Substitutions in a minibinder against an ant TFIIH subunit

The target is the general transcription factor IIH subunit 3-like protein of Monomorium pharaonis, or possibly one domain of it: MATEIETSLLVIVLDVNSLQRIVKQEMKILSQCLDSTIVFAKAHLVQSSNNELAIMACHGHSAKFLYPYKTTAEIRQMDDQYEKFTMVERTVRQQLQQVINEVPIPLNTKSLISNALSMALCYIARLKREKFAGQKLHPRIIVITASNDSATQYMNYMNIFFTAQRMNVILDVCSLDQELTLLQLGCVITGGNYLKVPQLDELLQDLLVNCLHLILS

The starting design is a 65-residue minibinder: MSLKERLEKVLKKIADKAEGDSEENKADVVMMVLPVKEKYGINFDDFKKKSPIFAKMYEKYKANQ

Backbone model:
Amino acid sequence: MATEIETSLLVIVLDVNSLQRIVKQEMKILSQCLDSTIVFAKAHLVQSSNNELAIMACHGHSAKFLYPYKTTAEIRQMDDQYEKFTMVERTVRQQLQQVINEVPIPLNTKSLISNALSMALCYIARLKREKFAGQKLHPRIIVITASNDSATQYMNYMNIFFTAQRMNVILDVCSLDQELTLLQLGCVITGGNYLKVPQLDELLQDLLVNCLHLILS
Amino acid sequence: MSLKERLEKVLKKIADKAEGDSEENKADVVMMVLPVKEKYGINFDDFKKKSPIFAKMYEKYKANQ
Repeated sequence: MATEIETSLLVIVLDVNSLQRIVKQEMKILSQCLDSTIVFAKAHLVQSSNNELAIMACHGHSAKFLYPYKTTAEIRQMDDQYEKFTMVERTVRQQLQQVINEVPIPLNTKSLISNALSMALCYIARLKREKFAGQKLHPRIIVITASNDSATQYMNYMNIFFTAQRMNVILDVCSLDQELTLLQLGCVITGGNYLKVPQLDELLQDLLVNCLHLILS
Repeated sequence: MSLKERLEKVLKKIADKAEGDSEENKADVVMMVLPVKEKYGINFDDFKKKSPIFAKMYEKYKANQ
């Protein structure tokens, strides 16, 4: 077949560290971020049945995929969009609760965003190897975080940014508290968008307007 | 604004943010800027003029080599 099947992959990295300044003040903020993340993820899936999704959580001790929970093959065999949306929401909420319950003591203020990005790139590399002839993947990563950049991780981030660029992975970043200048560099290098969202009730709108990408011929 | 100009602005912000940081972190900032400058053809002398804080960090980094 001469026609390519184009797949837009969205990988969401949600920072769930309880020591983030605004989260320490009000734990409900994390639940609100999750709700917006789920709606944003569903909006991505609605745009095309070929679109794929992954959602990760990171905190001070680890990064973990919340979705997909089942194998990629099982997810791709789901034809009913309503079933898929229900699966995404249920899986993400269940897996996040488990992640939060399992966070080790002592807590660490530095979220492992670079580790999450590395894991996302590895996941993308695996999916690229699994594509059939005539399938083309358009991967994007969006980081949603209220953490600050870590100065001690400059070289790790630079390696990640150049690797993402070589893989044609676009990095978007949505900061909820402080300006994240190191991650902003990654957005510029990869051609992605950097957003600072000052009001949590505007998060979903800003995500939909600025970070929901269409594949146009 | 060109890609080079956008990179220069972000690199300046990174350097300015590092001014009060440890000498190890300042050296890391210098080591981060060098490959970006090379890859994107940023004029290094011009960038040092735009960011006096970076210029100071670079001279101290160079003296310690």

The target's site has a helical part, comprising Tyr154, Met155, Met158, Phe162, Gln165, Thr181, Leu182, Gln184, Leu185, Val188 and Ile189, and a loop part, comprising Asp149, Ala151, Thr152, Gln153 and Glu179. The binder's first helix lies mainly along the stretch from Glu179 to Val188, and its second runs from Ala151 to Gln165. Below, residues numbered up to 65 are the binder's and higher numbers are the target's.

All structures and effects described here are predictions from a structural model, unverified by experiment. Each design is made from, and compared with, the best one so far, called the parent.

With Val29Ala, affinity for the target will probably fall sharply. Val29, on the binder's second helix, rests against the target's Tyr154, and after the substitution the model cannot place the binder reliably. Alanine has two fewer methyl groups, which may leave too little contact with the ring in this parent.

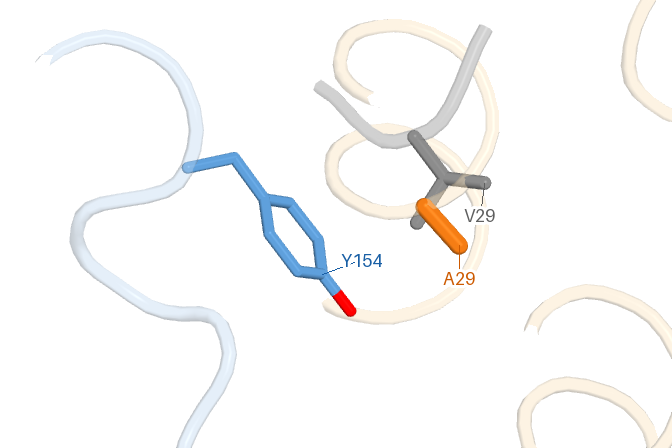
Val29Ala beside Tyr154, with the old side chain gray, the new one orange and target residues blue. These views use one predicted model apiece and draw its polar contacts as dashes; the text counts only contacts that most of the models share.

Predicted binding under Asn25Lys is greatly impaired. Asn25, early in the second helix, touches the target's loop residue Ala151, while the lysine design has no well-defined bound position. A long, positively charged side chain may be hard to fit so near the loop.

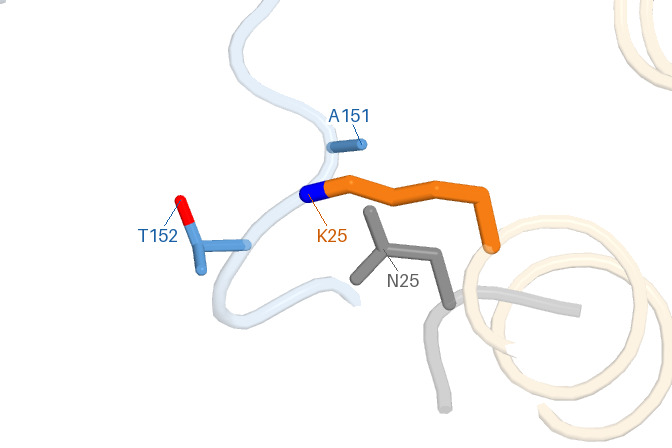
Asn25Lys with the target's Ala151 and Thr152.

Relative to the parent, Asn25His makes the modelled interaction much weaker. Histidine can donate and accept hydrogen bonds, as asparagine can, but it brings a rigid ring to the spot beside Ala151. No dependable complex emerges, which suggests that polarity alone is not enough here.

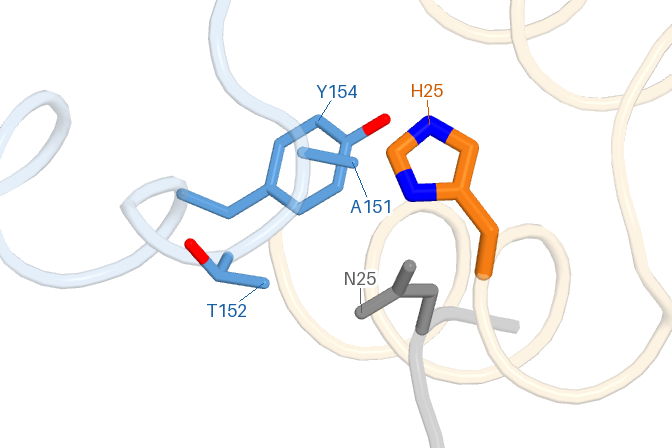
Asn25His, overlaid on the parent's pose, with the target's Ala151, Thr152 and Tyr154.

With Leu11Ile and Met31Gln together, affinity is expected to drop steeply. Leu11, on the first helix, contacts the target's Leu185, and Met31, on the second, grazes Met155. Isoleucine moves the branch closer to the backbone, and glutamine puts an amide beside a nonpolar neighbor. The binder's placement becomes uncertain, and either change could be responsible.

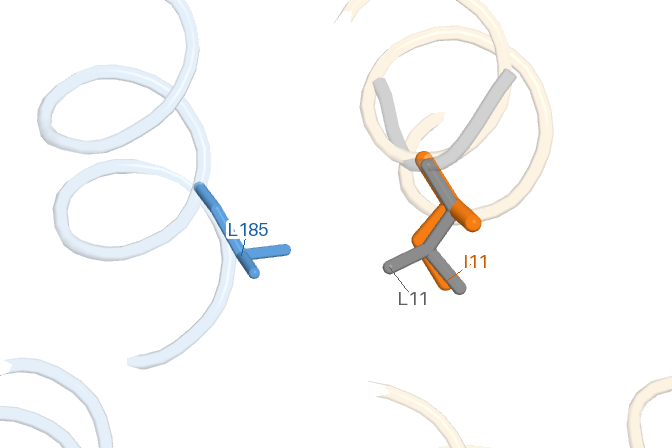
Leu11Ile with the target's Leu185.

Computed binding under Asn25Leu is badly impaired. Leucine resembles asparagine in shape but its side chain cannot form hydrogen bonds, and the model no longer settles on a complex. Taken with lysine and histidine, this suggests that the position facing Ala151 prefers a side chain both short and polar.

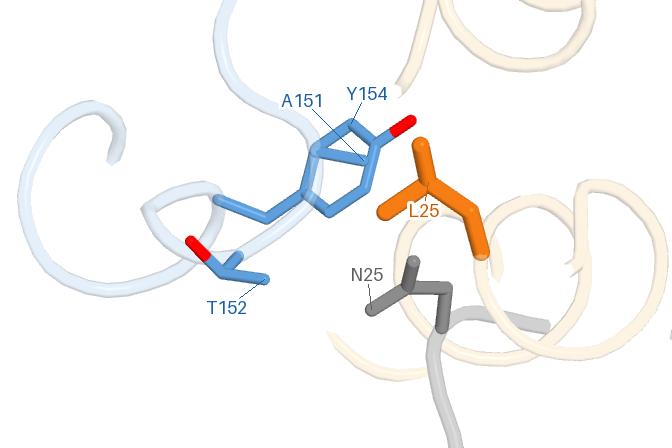
Asn25Leu, overlaid on the parent's pose, with the target's Ala151, Thr152 and Tyr154.

Ala18Leu makes the predicted interaction far weaker than the parent's. Ala18, late in the first helix, only brushes the target's Tyr154. Leucine offers more hydrophobic surface, but yields no reliable bound arrangement, perhaps because there is no room for it by the ring. The starting design remains the parent.

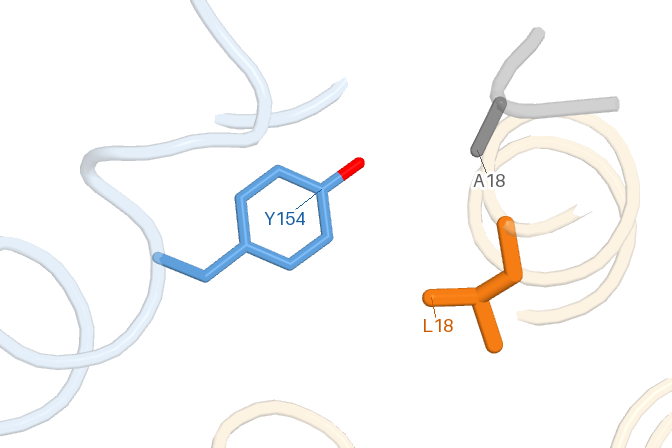
Ala18Leu with the target's Tyr154.

With Pro35Ala and Lys39His, both on the second helix, affinity will probably increase. Pro35 has no consistent contact with the target, whereas Ala35 lightly touches Phe162. His39 keeps the lysine's contact with Phe162 and its hydrogen bond to Gln165, and the binder's Asn25 now reaches Tyr154. Replacing proline restores a backbone NH and may steady the helix, while histidine's ring may suit an aromatic neighbor. Their contributions cannot be separated, and both are carried into the new parent.

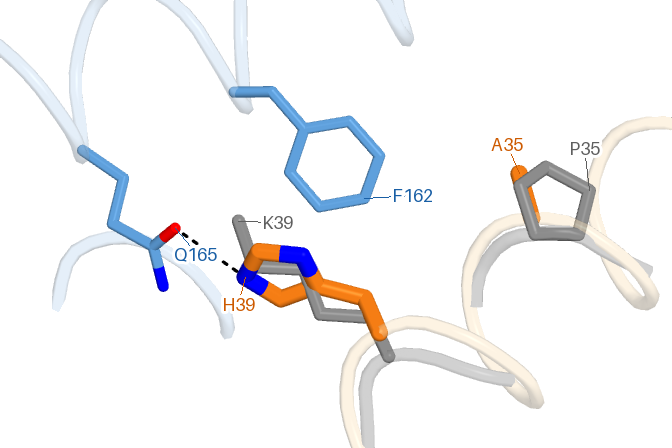
Pro35Ala and Lys39His with the target's Phe162 and Gln165.

Modelled binding under Val29Asp and His39Ala is severely impaired. Aspartate brings a charge to a position that meets the target's Tyr154 through nonpolar contact, and alanine removes the ring that reaches Phe162 and Gln165. Either could explain why the complex is no longer predicted with confidence.

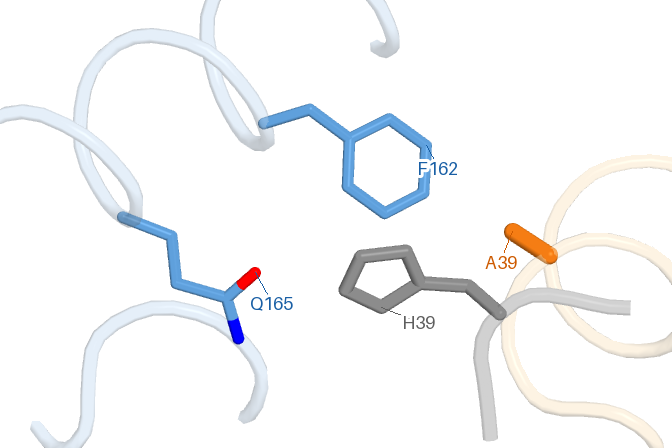
His39Ala with the target's Phe162 and Gln165.

Relative to the parent, Asn25Asp with Val29Ile makes the predicted interaction neither stronger nor weaker. In this parent, Asn25 hydrogen-bonds to the backbone of the target's Ala151 and touches Tyr154. Asp25 keeps the ring contact but loses the bond, plausibly because a carboxylate cannot donate one. Ile29 meets Tyr154 as valine does. Both changes may be mild, or they may offset each other, and the parent is retained.

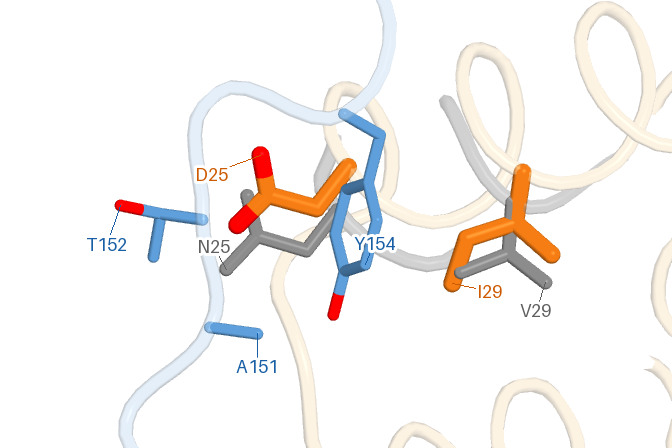
Asn25Asp and Val29Ile with the target's Ala151, Thr152 and Tyr154.

With Val29Trp and Met32Leu, affinity will probably decrease greatly. Val29 adjoins the target's Tyr154, and Met32, a turn further along, lies among Tyr154, Met158, Leu182 and Leu185. Tryptophan may crowd the tyrosine, or branched leucine may fit less well than flexible methionine. The model finds no convincing placement that could distinguish the two.

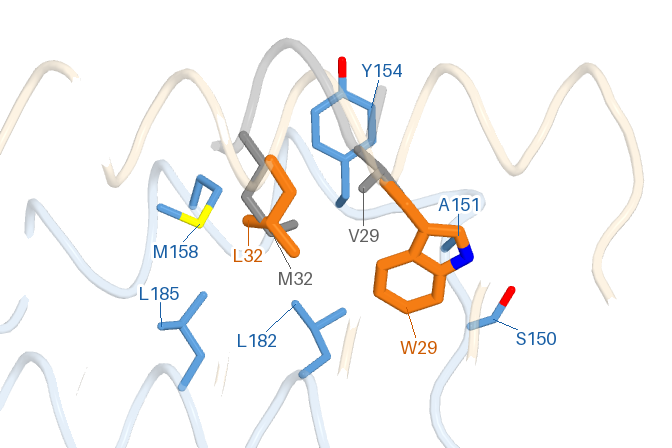
Val29Trp and Met32Leu with target residues including Tyr154, Met158, Leu182 and Leu185.

Predicted binding under Val29Ala, now in the parent carrying Ala35 and His39, is improved. Ala29 still touches the target's Tyr154, and the contacts around it shift. The binder's Asp28 gains a hydrogen bond to the Tyr154 backbone, Asn25 reaches Thr152, and Lys17 leaves Glu179 and Thr181 for Asp149. His39 loses its bond to Gln165.

The smaller side chain may let the helix settle closer to the target's loop. Since the same substitution was very damaging in the starting design, its effect evidently depends on the changes at 35 and 39, though the contacts do not show how. This design becomes the parent.

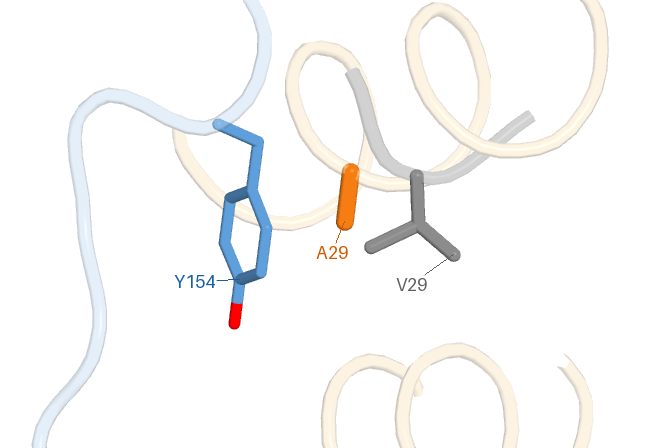
Val29Ala with the target's Tyr154.

Val10Ile with Lys13Arg, both on the first helix, makes the computed interaction much weaker than the parent's. Ile10 keeps valine's contacts with the target's Gln184 and Leu185 and adds Val188. Arg13 hydrogen-bonds to Gln184, giving up the lysine's salt bridge with Glu179 and its contact with Thr181. Elsewhere, the binder's Ile14 loses Leu182, and Asn25 loses Ala151 and Tyr154. The broken salt bridge is a plausible cost, but neither substitution is tested alone.

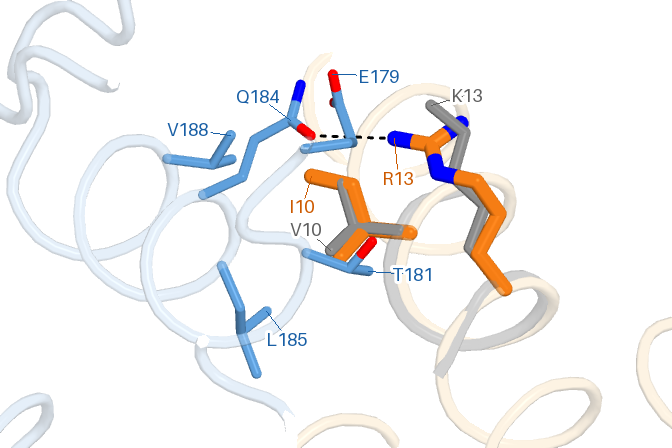
Val10Ile and Lys13Arg with the target's Glu179, Thr181, Gln184, Leu185 and Val188.

With Met32Gly, affinity is expected to fall a long way. Methionine fills the space among the target's Tyr154, Met158, Leu182 and Leu185, whereas glycine only skims Met155 and Met158. The binder's Ile14 and Asn25 lose contacts too. The substitution probably empties the hydrophobic center of the interface, and glycine also tends to destabilize a helix.

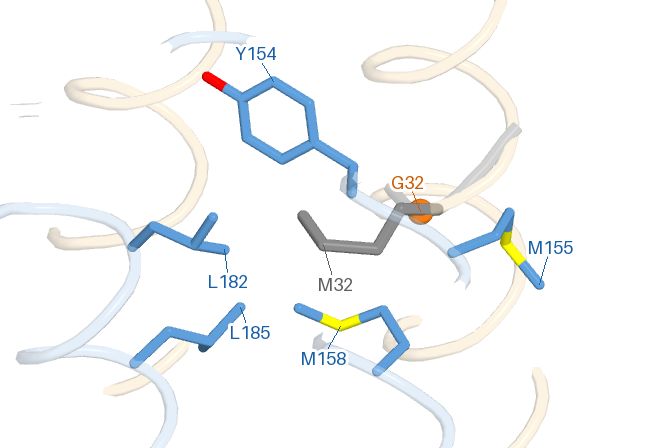
Met32Gly with the target's Tyr154, Met155, Met158, Leu182 and Leu185.

Modelled binding under Leu7Ala is strongly impaired. Leu7, early in the first helix, sits against the target's Val188, which alanine scarcely reaches. Ile14 again loses Leu182, and Asn25 loses Ala151 and Tyr154. Although it lies at the edge of the site, the leucine seems to help hold the whole binder in position.

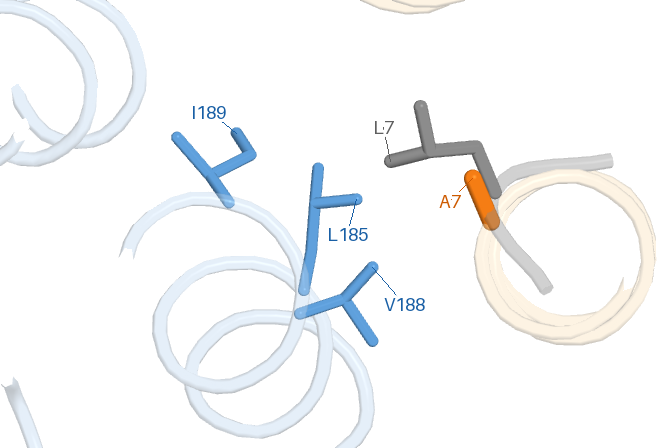
Leu7Ala with the target's Leu185, Val188 and Ile189.

Relative to the parent, Val36Phe makes the predicted interaction far weaker. Val36, on the second helix, touches the target's Met158, and phenylalanine extends to Phe162, Leu185 and Ile189 as well. Toward the other end of the site, however, Lys17 loses Asp149, and Asn25 loses Ala151 and Tyr154. The ring may act as a wedge, gaining local contact while tipping the binder away from the loop.

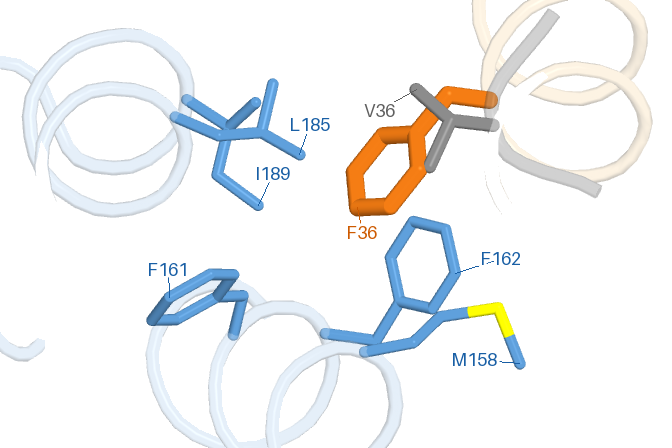
Val36Phe with the target's Met158, Phe161, Phe162, Leu185 and Ile189.

With Asp28Glu and Tyr40His, both on the second helix, affinity will probably drop sharply. Asp28 hydrogen-bonds to the backbone of the target's Tyr154 and Met155, but the longer glutamate loses the bond to Met155. Tyr40 lies against Phe162 and hydrogen-bonds to Gln165, while the shorter histidine makes only glancing contacts with these and Ile189. Each change seems to put a polar group at a less useful distance, and their shares of the loss are unknown.

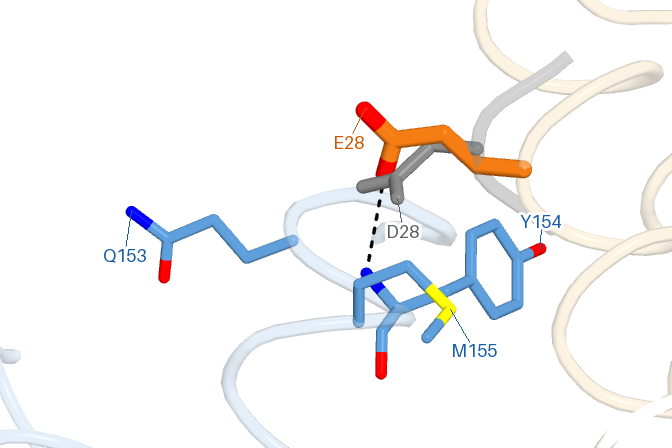
Asp28Glu with the target's Gln153, Tyr154 and Met155.

Predicted binding under Leu7Asn and Lys13Arg is greatly impaired. Asparagine sets a polar amide against the target's Val188, and arginine replaces the lysine paired with Glu179. The model cannot position this binder reliably. Both positions were altered in earlier designs that fared poorly, so either may contribute.

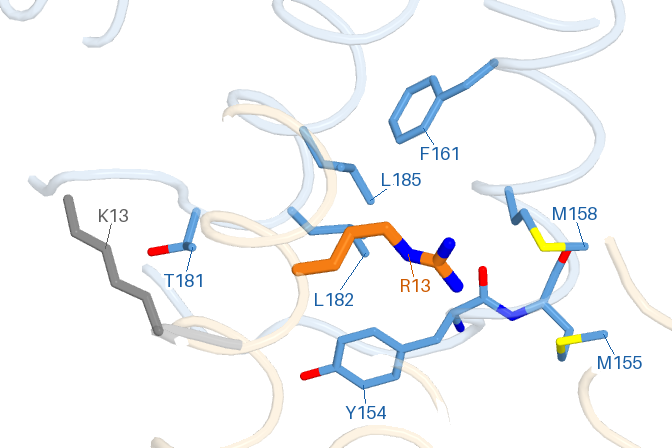
Lys13Arg, overlaid on the parent's pose, with target residues including Thr181, Leu182 and Leu185.

The best design overall carries Val29Ala, Pro35Ala and Lys39His. Its interface is modelled with confidence, and it is predicted to bind far better than the starting design. Its sequence is: MSLKERLEKVLKKIADKAEGDSEENKADAVMMVLAVKEHYGINFDDFKKKSPIFAKMYEKYKANQ

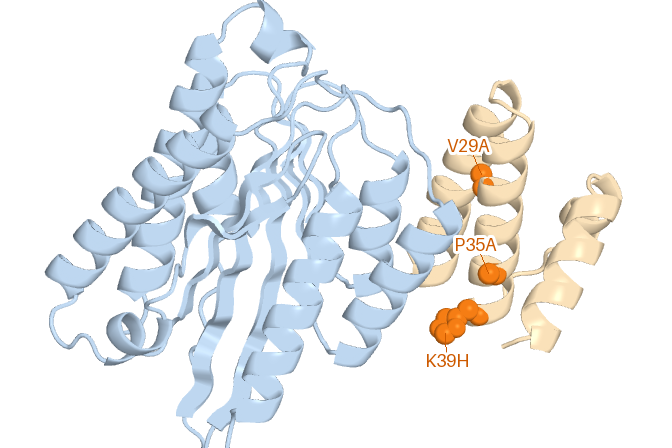
The final complex, with the target pale blue, the binder pale orange and the side chains that differ from the start as orange spheres.

For this target, the predictions favor a well-fitted hydrophobic center. The binder's Met32 and Ile14 meet the target's Tyr154, Leu182 and Leu185, while Val10 and Leu11 cover Leu185, Leu7 covers Val188, and Val36 meets Met158. Positions 7 and 32 appear to need substantial nonpolar side chains, whereas extra bulk at 18 or 36 is disfavored. Alanine is favored at 29, but only in the parent that already has Ala35 and His39.

Around this center, the predictions favor polar side chains of the appropriate length: Asn25 and Asp28 for the target's backbone at Ala151, Tyr154 and Met155, Lys13 and Lys17 for its acidic Glu179 and Asp149, and Tyr40 for Gln165, with His39 and Tyr40 both against Phe162. The support for positions 13, 28, 39 and 40 comes only from paired substitutions, and Lys17 is never varied. The changes to avoid are those that hollow out the center, put a large or nonpolar residue at 25, or gain local contact by drawing the binder away from Ala151 and Tyr154.